The target is a PilZ domain-containing protein from Geobacteraceae, possibly a single domain of it: MYKEKRNFARLALHAKANIHVDDEMVEAEVENLSMKGVFVTSARKMEIEDKVSVTIYHTLTPQILCDLKAKVVRVTDRGMGLQFEKTLLD

The starting design is a 93-residue minibinder: MSLIEKFQIGQTIETRLKDGTPMTADVQLLPDGTLVFRSRANVIDKNGKTRTLTDDLEGKFVDPFTDEDLLFYILFFIKSSLRYFDKIAKELQ

Predicted structure:
């Protein structure tokens, strides 16, 4: 049995995300973050395979933690999972 | 000694902003999996006065993690603080 690529360990942190697609912007809360992706909670969801721009902000200061392109890879009742095109360190 | 063990004790990391200003960060991994990152830099403003910049970041591992995972998030926090301090230092000068 082939072992799939490991999901990178996730980190829960207090952060917010602005998700931009076309002319729309959605504010969301970060639930967890990994090297390759983020899960956000949001009342508005997009569709799997939608391409978005994600800006993640520190909740206590106006500090941008990262700003990168991503793709919607999971949608749940609570929110959505985004897969980064690059890693958080790129 | 593993990176996890080193950071469970606590480590001080030293690097520099783009203008050469030293930045230090105290980094500790708590028993519950919380990674605590406290960084600081002393910047000289346009009037010659020293301004102390601080940046406190933390996050909690919710999965089992490796030395590689730990290193990744420490580097991410370093990069985030450097970018933040570089911006403030530029604005003060």
């Amino acid at each position: 049995m082939y072992k799939e690529k490991r999901n990178f360990a996730r980190l829960a942190l207090h952060a917010k995300a602005n998700i931009h697609v076309d002319d729309e912007m959605v504010e969301a809360e970060v639930e967890n973050l990994s090297m390759k992706g983020v899960f956000v909670t949001s009342a508005r969801k997009m569709e799997i395979e939608d391409k978005v721009s994600v800006t993640i902000y520190h909740t206590l200061t106006p500090q941008i933690l990262c700003d990168l392109k991503a793709k919607v890879v999971r949608v749940t009742d609570r929110g959505m999972g985004l897969q980064f095109e690059k890693t958080l360190l790129d | 000694m593993s990176l996890i063990e080193k950071f469970q004790i606590g480590q001080t990391i030293e690097t520099r902003l783009k203008d050469g200003t030293p930045m230090t960060a105290d980094v500790q991994l708590l028993p519950d999996g919380t990674l605590v990152f406290r960084s600081r830099a002393n910047v000289i403003d346009k009037n010659g006065k020293t301004r102390t910049l601080t940046d406190d970041l933390e996050g909690k591992f919710v999965d089992p993690f490796t030395d590689e995972d730990l290193l990744f998030y420490i580097l991410f926090f370093i990069k985030s603080s450097l970018r933040y301090f570089d911006k403030i230092a530029k604005e003060l000068q």

The binder's fourth strand and the loop after it run along target residues Ala9 to Ala12, and the strand also reaches the target's His58 and Gln63. The binder's second helix lies across a largely nonpolar patch that includes the target's Leu11, Leu33, Met35, Leu65, Leu88 and Leu89. Every structure and effect described here is computed, not measured. Each design adds a mutation to the parent, the best design so far.

The binder's loop residue Val62 rests on the target's Arg10, and their backbones are hydrogen-bonded. What does Val62Phe do? Predicted affinity is much lower. The backbone bond survives and the ring also reaches the target's Ala12 and Asn32, but binder Leu57 leaves the target's His58. The bulk may shift how the binder sits.

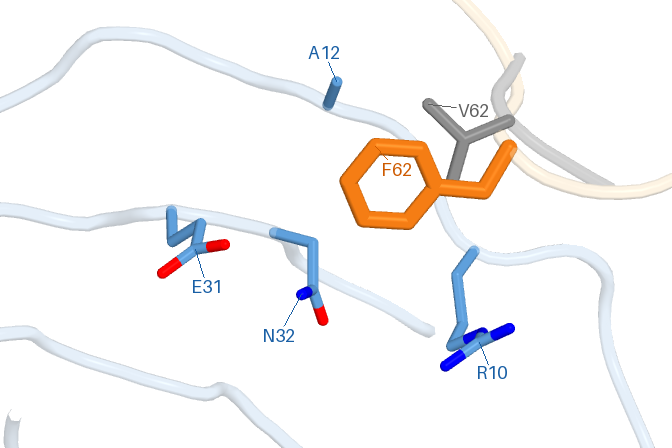
Val62Phe beside target Arg10, Ala12 and Asn32, with the old side chain gray, the new one orange and the target's residues blue. The close-ups each come from a single predicted structure, whose polar contacts are dashed; only those that persist from model to model count as bonds in the text.

In the binder's strand, Leu57 lies against the target's His58. How does Leu57Gln fare? It is a poorer predicted binder. Glutamine still touches His58, but a polar amide probably suits the spot less well than a hydrocarbon.

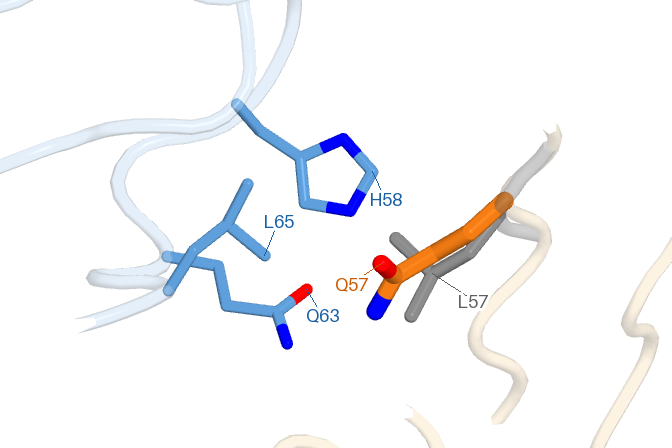
Leu57Gln with target His58, Gln63 and Leu65.

What about Leu57Ile, at the same contact with His58? Predicted affinity hardly moves. Isoleucine keeps the contact, suggesting that nonpolar character counts for more here than branching.

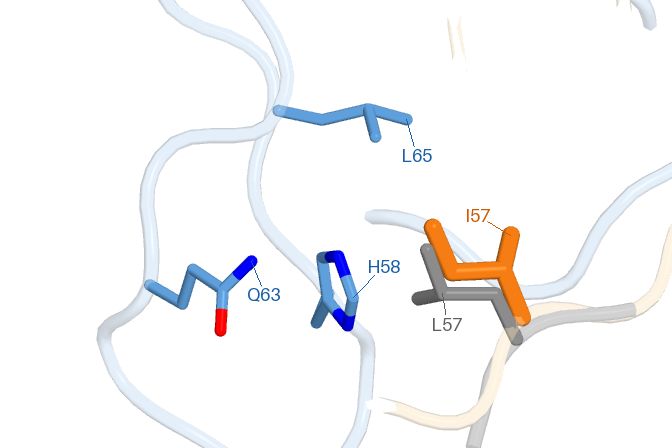
Leu57Ile with target His58, Gln63 and Leu65.

Back where valine meets the target's Arg10, what follows from Val62Trp? The design is a far poorer predicted binder. Tryptophan keeps Arg10 and extends to the target's Glu31 and Asn32, while contacts along the binder's helix rearrange. As with phenylalanine, a large ring seems to disturb the fit.

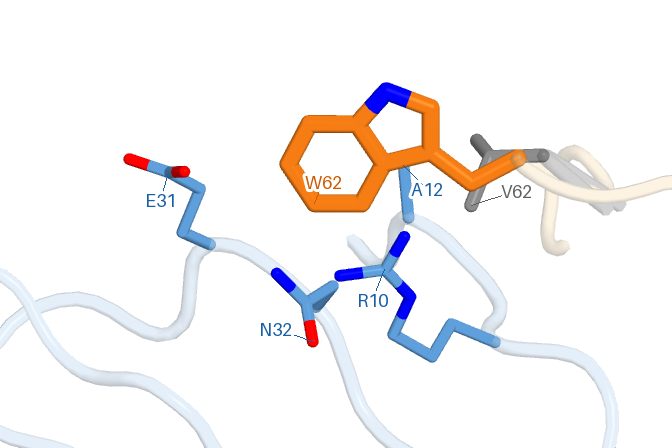
Val62Trp with target Arg10, Glu31 and Asn32.

Phe76, on the binder's helix, nestles among the target's Leu33, Leu65 and Leu88. What is the effect of Phe76Leu? Predicted affinity is much lower. Leucine retains only Leu88, so the full ring is probably needed to span this hydrophobic patch.

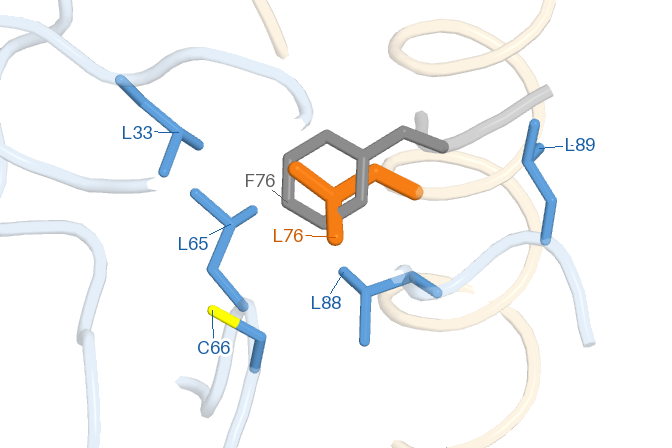
Phe76Leu with target Leu33, Leu65 and Leu88.

A turn along the helix, Lys79 donates a hydrogen bond to the backbone of the target's Leu89. How does Lys79Asn compare? Its predicted affinity is lower. Asparagine only grazes Leu89 and is likely too short to make the bond.

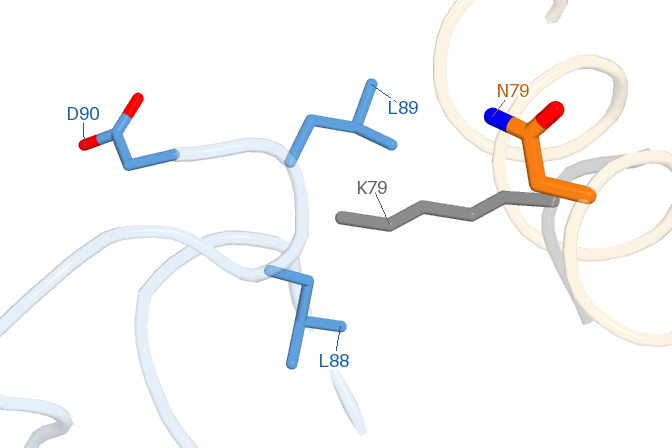
Lys79Asn with target Leu88, Leu89 and Asp90.

The binder's loop residue Asp63 touches the target's Ala9 and Arg10, forming a salt bridge with the arginine and a hydrogen bond to its backbone. What happens with Asp63Trp? This is a poorer predicted binder. Tryptophan finds no lasting contact with the target, and losing the charge pair and hydrogen bond is the likely cost.

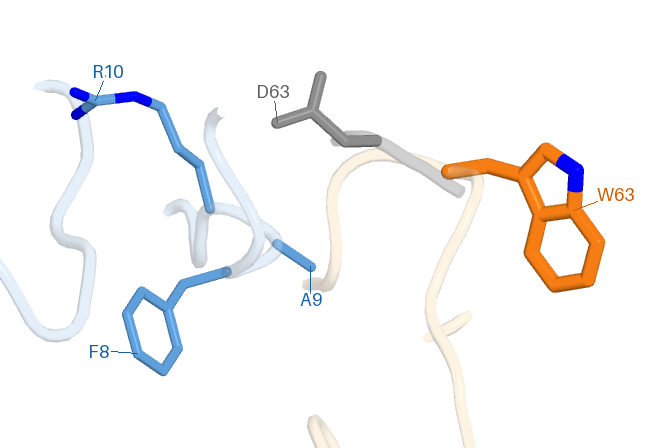
Asp63Trp with target Phe8, Ala9 and Arg10.

Phe61, in the binder's strand, sits on the target's Ala9 and Leu11. What does the added hydroxyl of Phe61Tyr do? Predicted affinity is far lower. Tyrosine keeps Ala9 but loses Leu11, and binder Asp69 no longer bonds to the Ala9 backbone. There may be little room for a polar tip in this nonpolar spot.

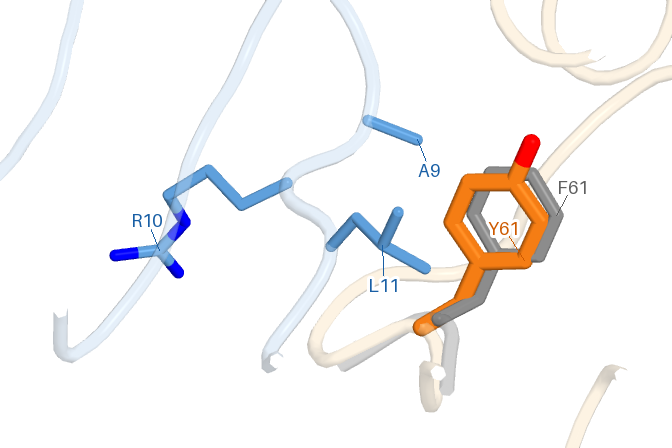
Phe61Tyr with target Ala9, Arg10 and Leu11.

Returning to the lysine that bonds to the target's Leu89 backbone, how does Lys79Trp do? It makes a poorer predicted binder. The ring leans on Leu89 without the hydrogen bond. Both replacements lose that bond, which suggests that lysine's reach and amino group are useful.

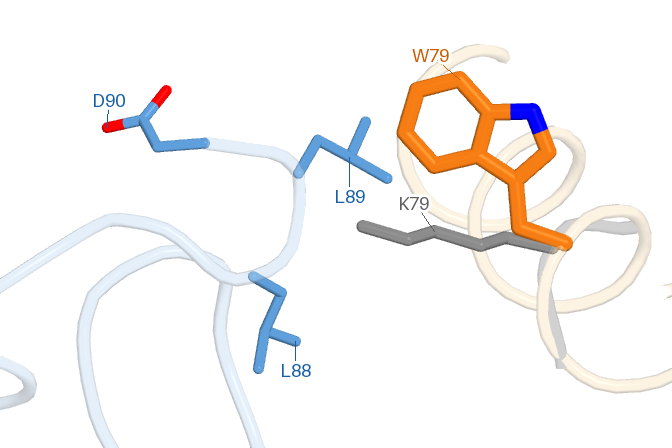
Lys79Trp with target Leu88, Leu89 and Asp90.

And Val62Ile, where valine lies on the target's Arg10? Predicted affinity is about the same. Isoleucine preserves both Arg10 contacts and adds the target's Asn32. A compact, branched side chain apparently fits where the rings do not.

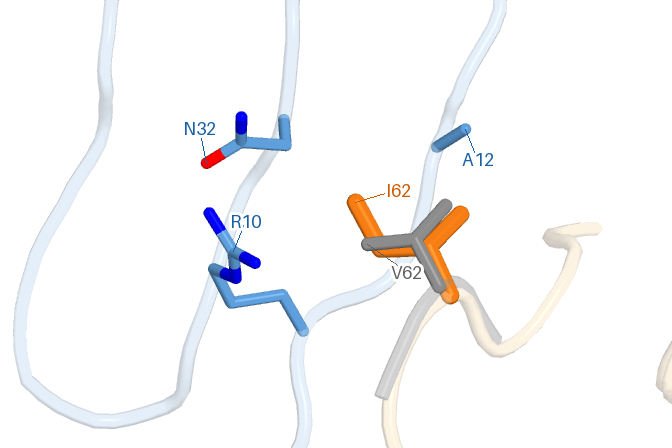
Val62Ile with target Arg10, Ala12 and Asn32.

Tyr84, on the binder's helix, lies against the target's Gln63. What comes of Tyr84Glu? There is little change in predicted affinity. Glutamate touches the target's Gln63 and Ile64, while other contacts come and go. The ring does not seem essential here.

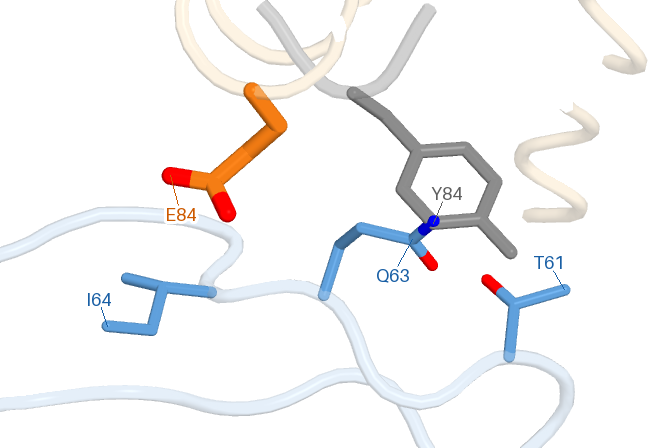
Tyr84Glu with target Thr61, Gln63 and Ile64.

Tyr73, also on the helix, contacts the target's Leu11 and Ser34 and hydrogen-bonds to the target backbone at Ala9 and Leu33. What does removing its hydroxyl with Tyr73Phe do? Predicted affinity is higher, and this design becomes the parent. The hydrogen bonds are gone, but the ring now packs against Leu33 as well as Leu11 and Ser34, and binder Phe76 gains the target's Cys66. Closer nonpolar packing may be worth more than bonds made by a hydroxyl that must first shed water.

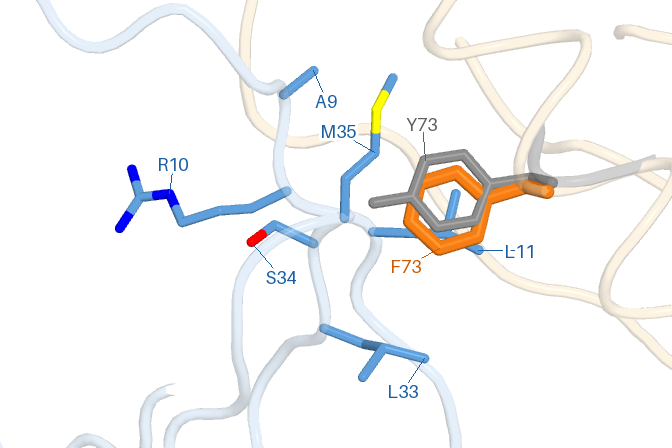
Tyr73Phe with target Ala9, Leu11, Leu33 and Ser34.

With Phe73 in place, binder Val62 still holds the target's Arg10. How does Val62Ile behave in this parent? Again predicted affinity is essentially unchanged. Isoleucine adds the target's Asn32 as before, a contact that seems to contribute little.

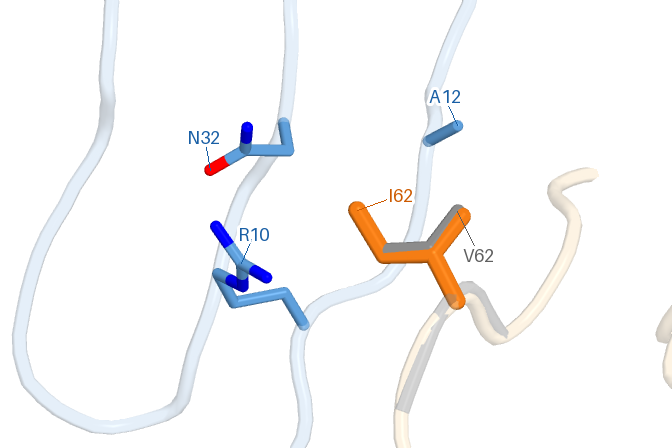
Val62Ile in the Phe73 parent, with target Arg10, Ala12 and Asn32.

What if Phe61Ile replaces the ring lying on the target's Ala9 and Leu11? The design is about as good a predicted binder as its parent. Isoleucine only brushes the target's Ala9, Arg10 and Leu11, but binder Phe73 picks up Ala9 and Arg10 and may compensate. Tyrosine's penalty, seen in the earlier parent, may therefore reflect its hydroxyl more than lost packing.

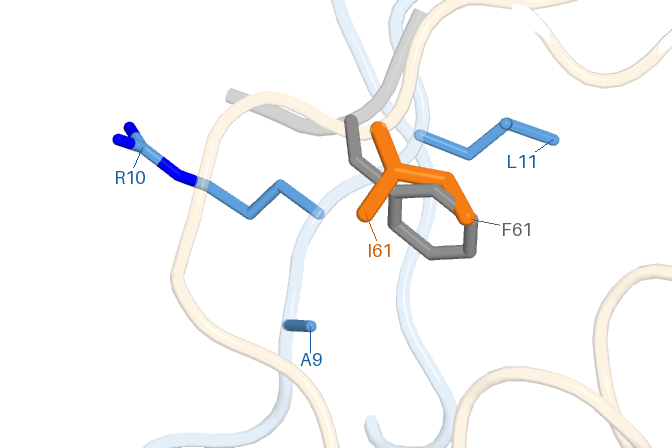
Phe61Ile with target Ala9, Arg10 and Leu11.

The binder's helix residue Phe72 covers the target's Met35, Leu88 and Leu89. How does Phe72Ser turn out? Predicted affinity stays about level. Serine keeps only Met35, which binder Phe73 now touches too. Despite its contacts, the ring at 72 appears dispensable.

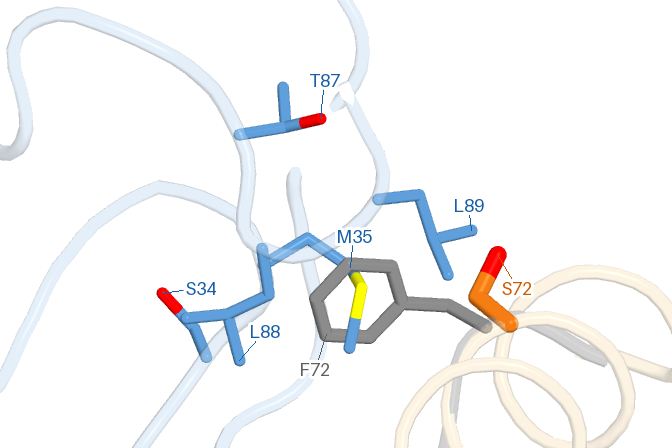
Phe72Ser with target Met35, Leu88 and Leu89.

Ser80, on the helix, touches the target's Leu65 and bonds to the target's Gln63 through both backbone and side chain. What does Ser80Ala change? Predicted affinity is much the same. Alanine keeps the backbone bond and the Leu65 contact, so the hydroxyl probably adds little.

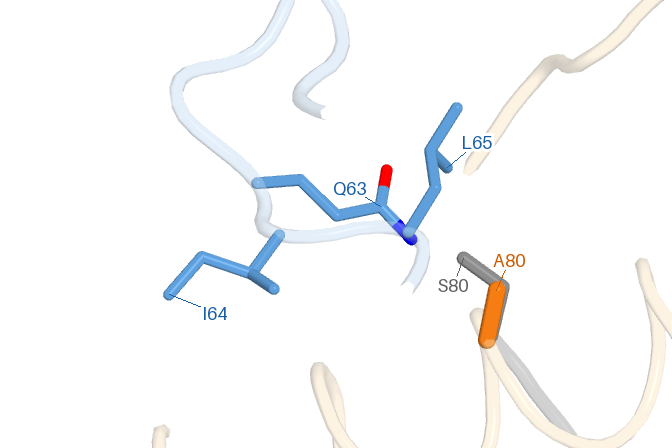
Ser80Ala with target Gln63, Ile64 and Leu65.

What about Phe72Asn, at the ring covering the target's Met35, Leu88 and Leu89? It is a better predicted binder and becomes the parent. Asparagine touches Met35 and Leu89, and binder Phe73 gains Met35. A smaller neighbor may let Phe73 settle, but serine allows that contact too, so the contacts do not fully explain the gain.

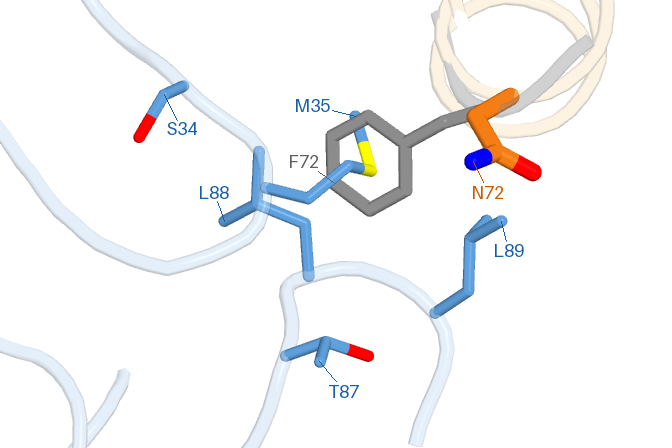
Phe72Asn with target Met35, Leu88 and Leu89.

In this parent, binder Phe61 still rests on the target's Ala9 and Leu11. What is the result of Phe61Trp? Predicted affinity is lower. Tryptophan keeps both contacts and adds the target's Arg10, so lost packing is not the explanation. Like tyrosine, it is larger than phenylalanine and carries a polar group, and either feature may be unwelcome.

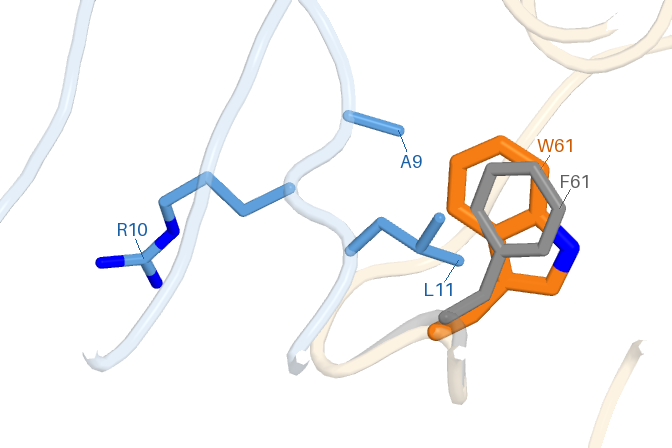
Phe61Trp with target Ala9, Arg10 and Leu11.

The best design overall carries Tyr73Phe and Phe72Asn. It is a better predicted binder than the start, and its interface is modelled with confidence: MSLIEKFQIGQTIETRLKDGTPMTADVQLLPDGTLVFRSRANVIDKNGKTRTLTDDLEGKFVDPFTDEDLLNFILFFIKSSLRYFDKIAKELQ

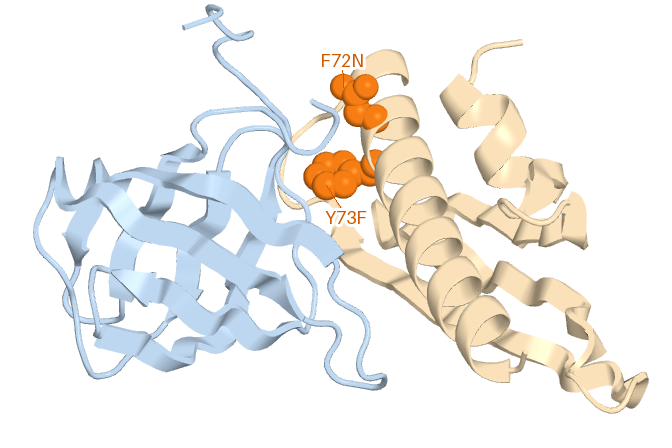
The final complex, with the target pale blue, the binder pale orange and the side chains that differ from the start as orange spheres.

For this target, the predictions favor a nonpolar center on the binder's helix. Phe73 lies on the target's Leu11 and Leu33 to Met35, and does better without a hydroxyl. Phe76 spans the target's Leu33, Leu65, Cys66 and Leu88, and shrinking it to leucine is costly. Beside them, binder position 72 does best with asparagine, while positions 80 and 84 tolerate alanine and glutamate, respectively.

Along the binder's strand and loop, they favor modest nonpolar side chains: leucine or isoleucine at 57, phenylalanine or isoleucine at 61, and valine or isoleucine at 62, where the backbone pairs with the target's Arg10. Binder Asp63 is worth keeping for its salt bridge to that arginine. Lys79 is preferred to asparagine or tryptophan, although its bond to the target's Leu89 is absent from the final model. The choices to avoid are glutamine at 57, tyrosine or tryptophan at 61, and aromatic rings at 62, which lower predicted affinity even as they touch more of the target.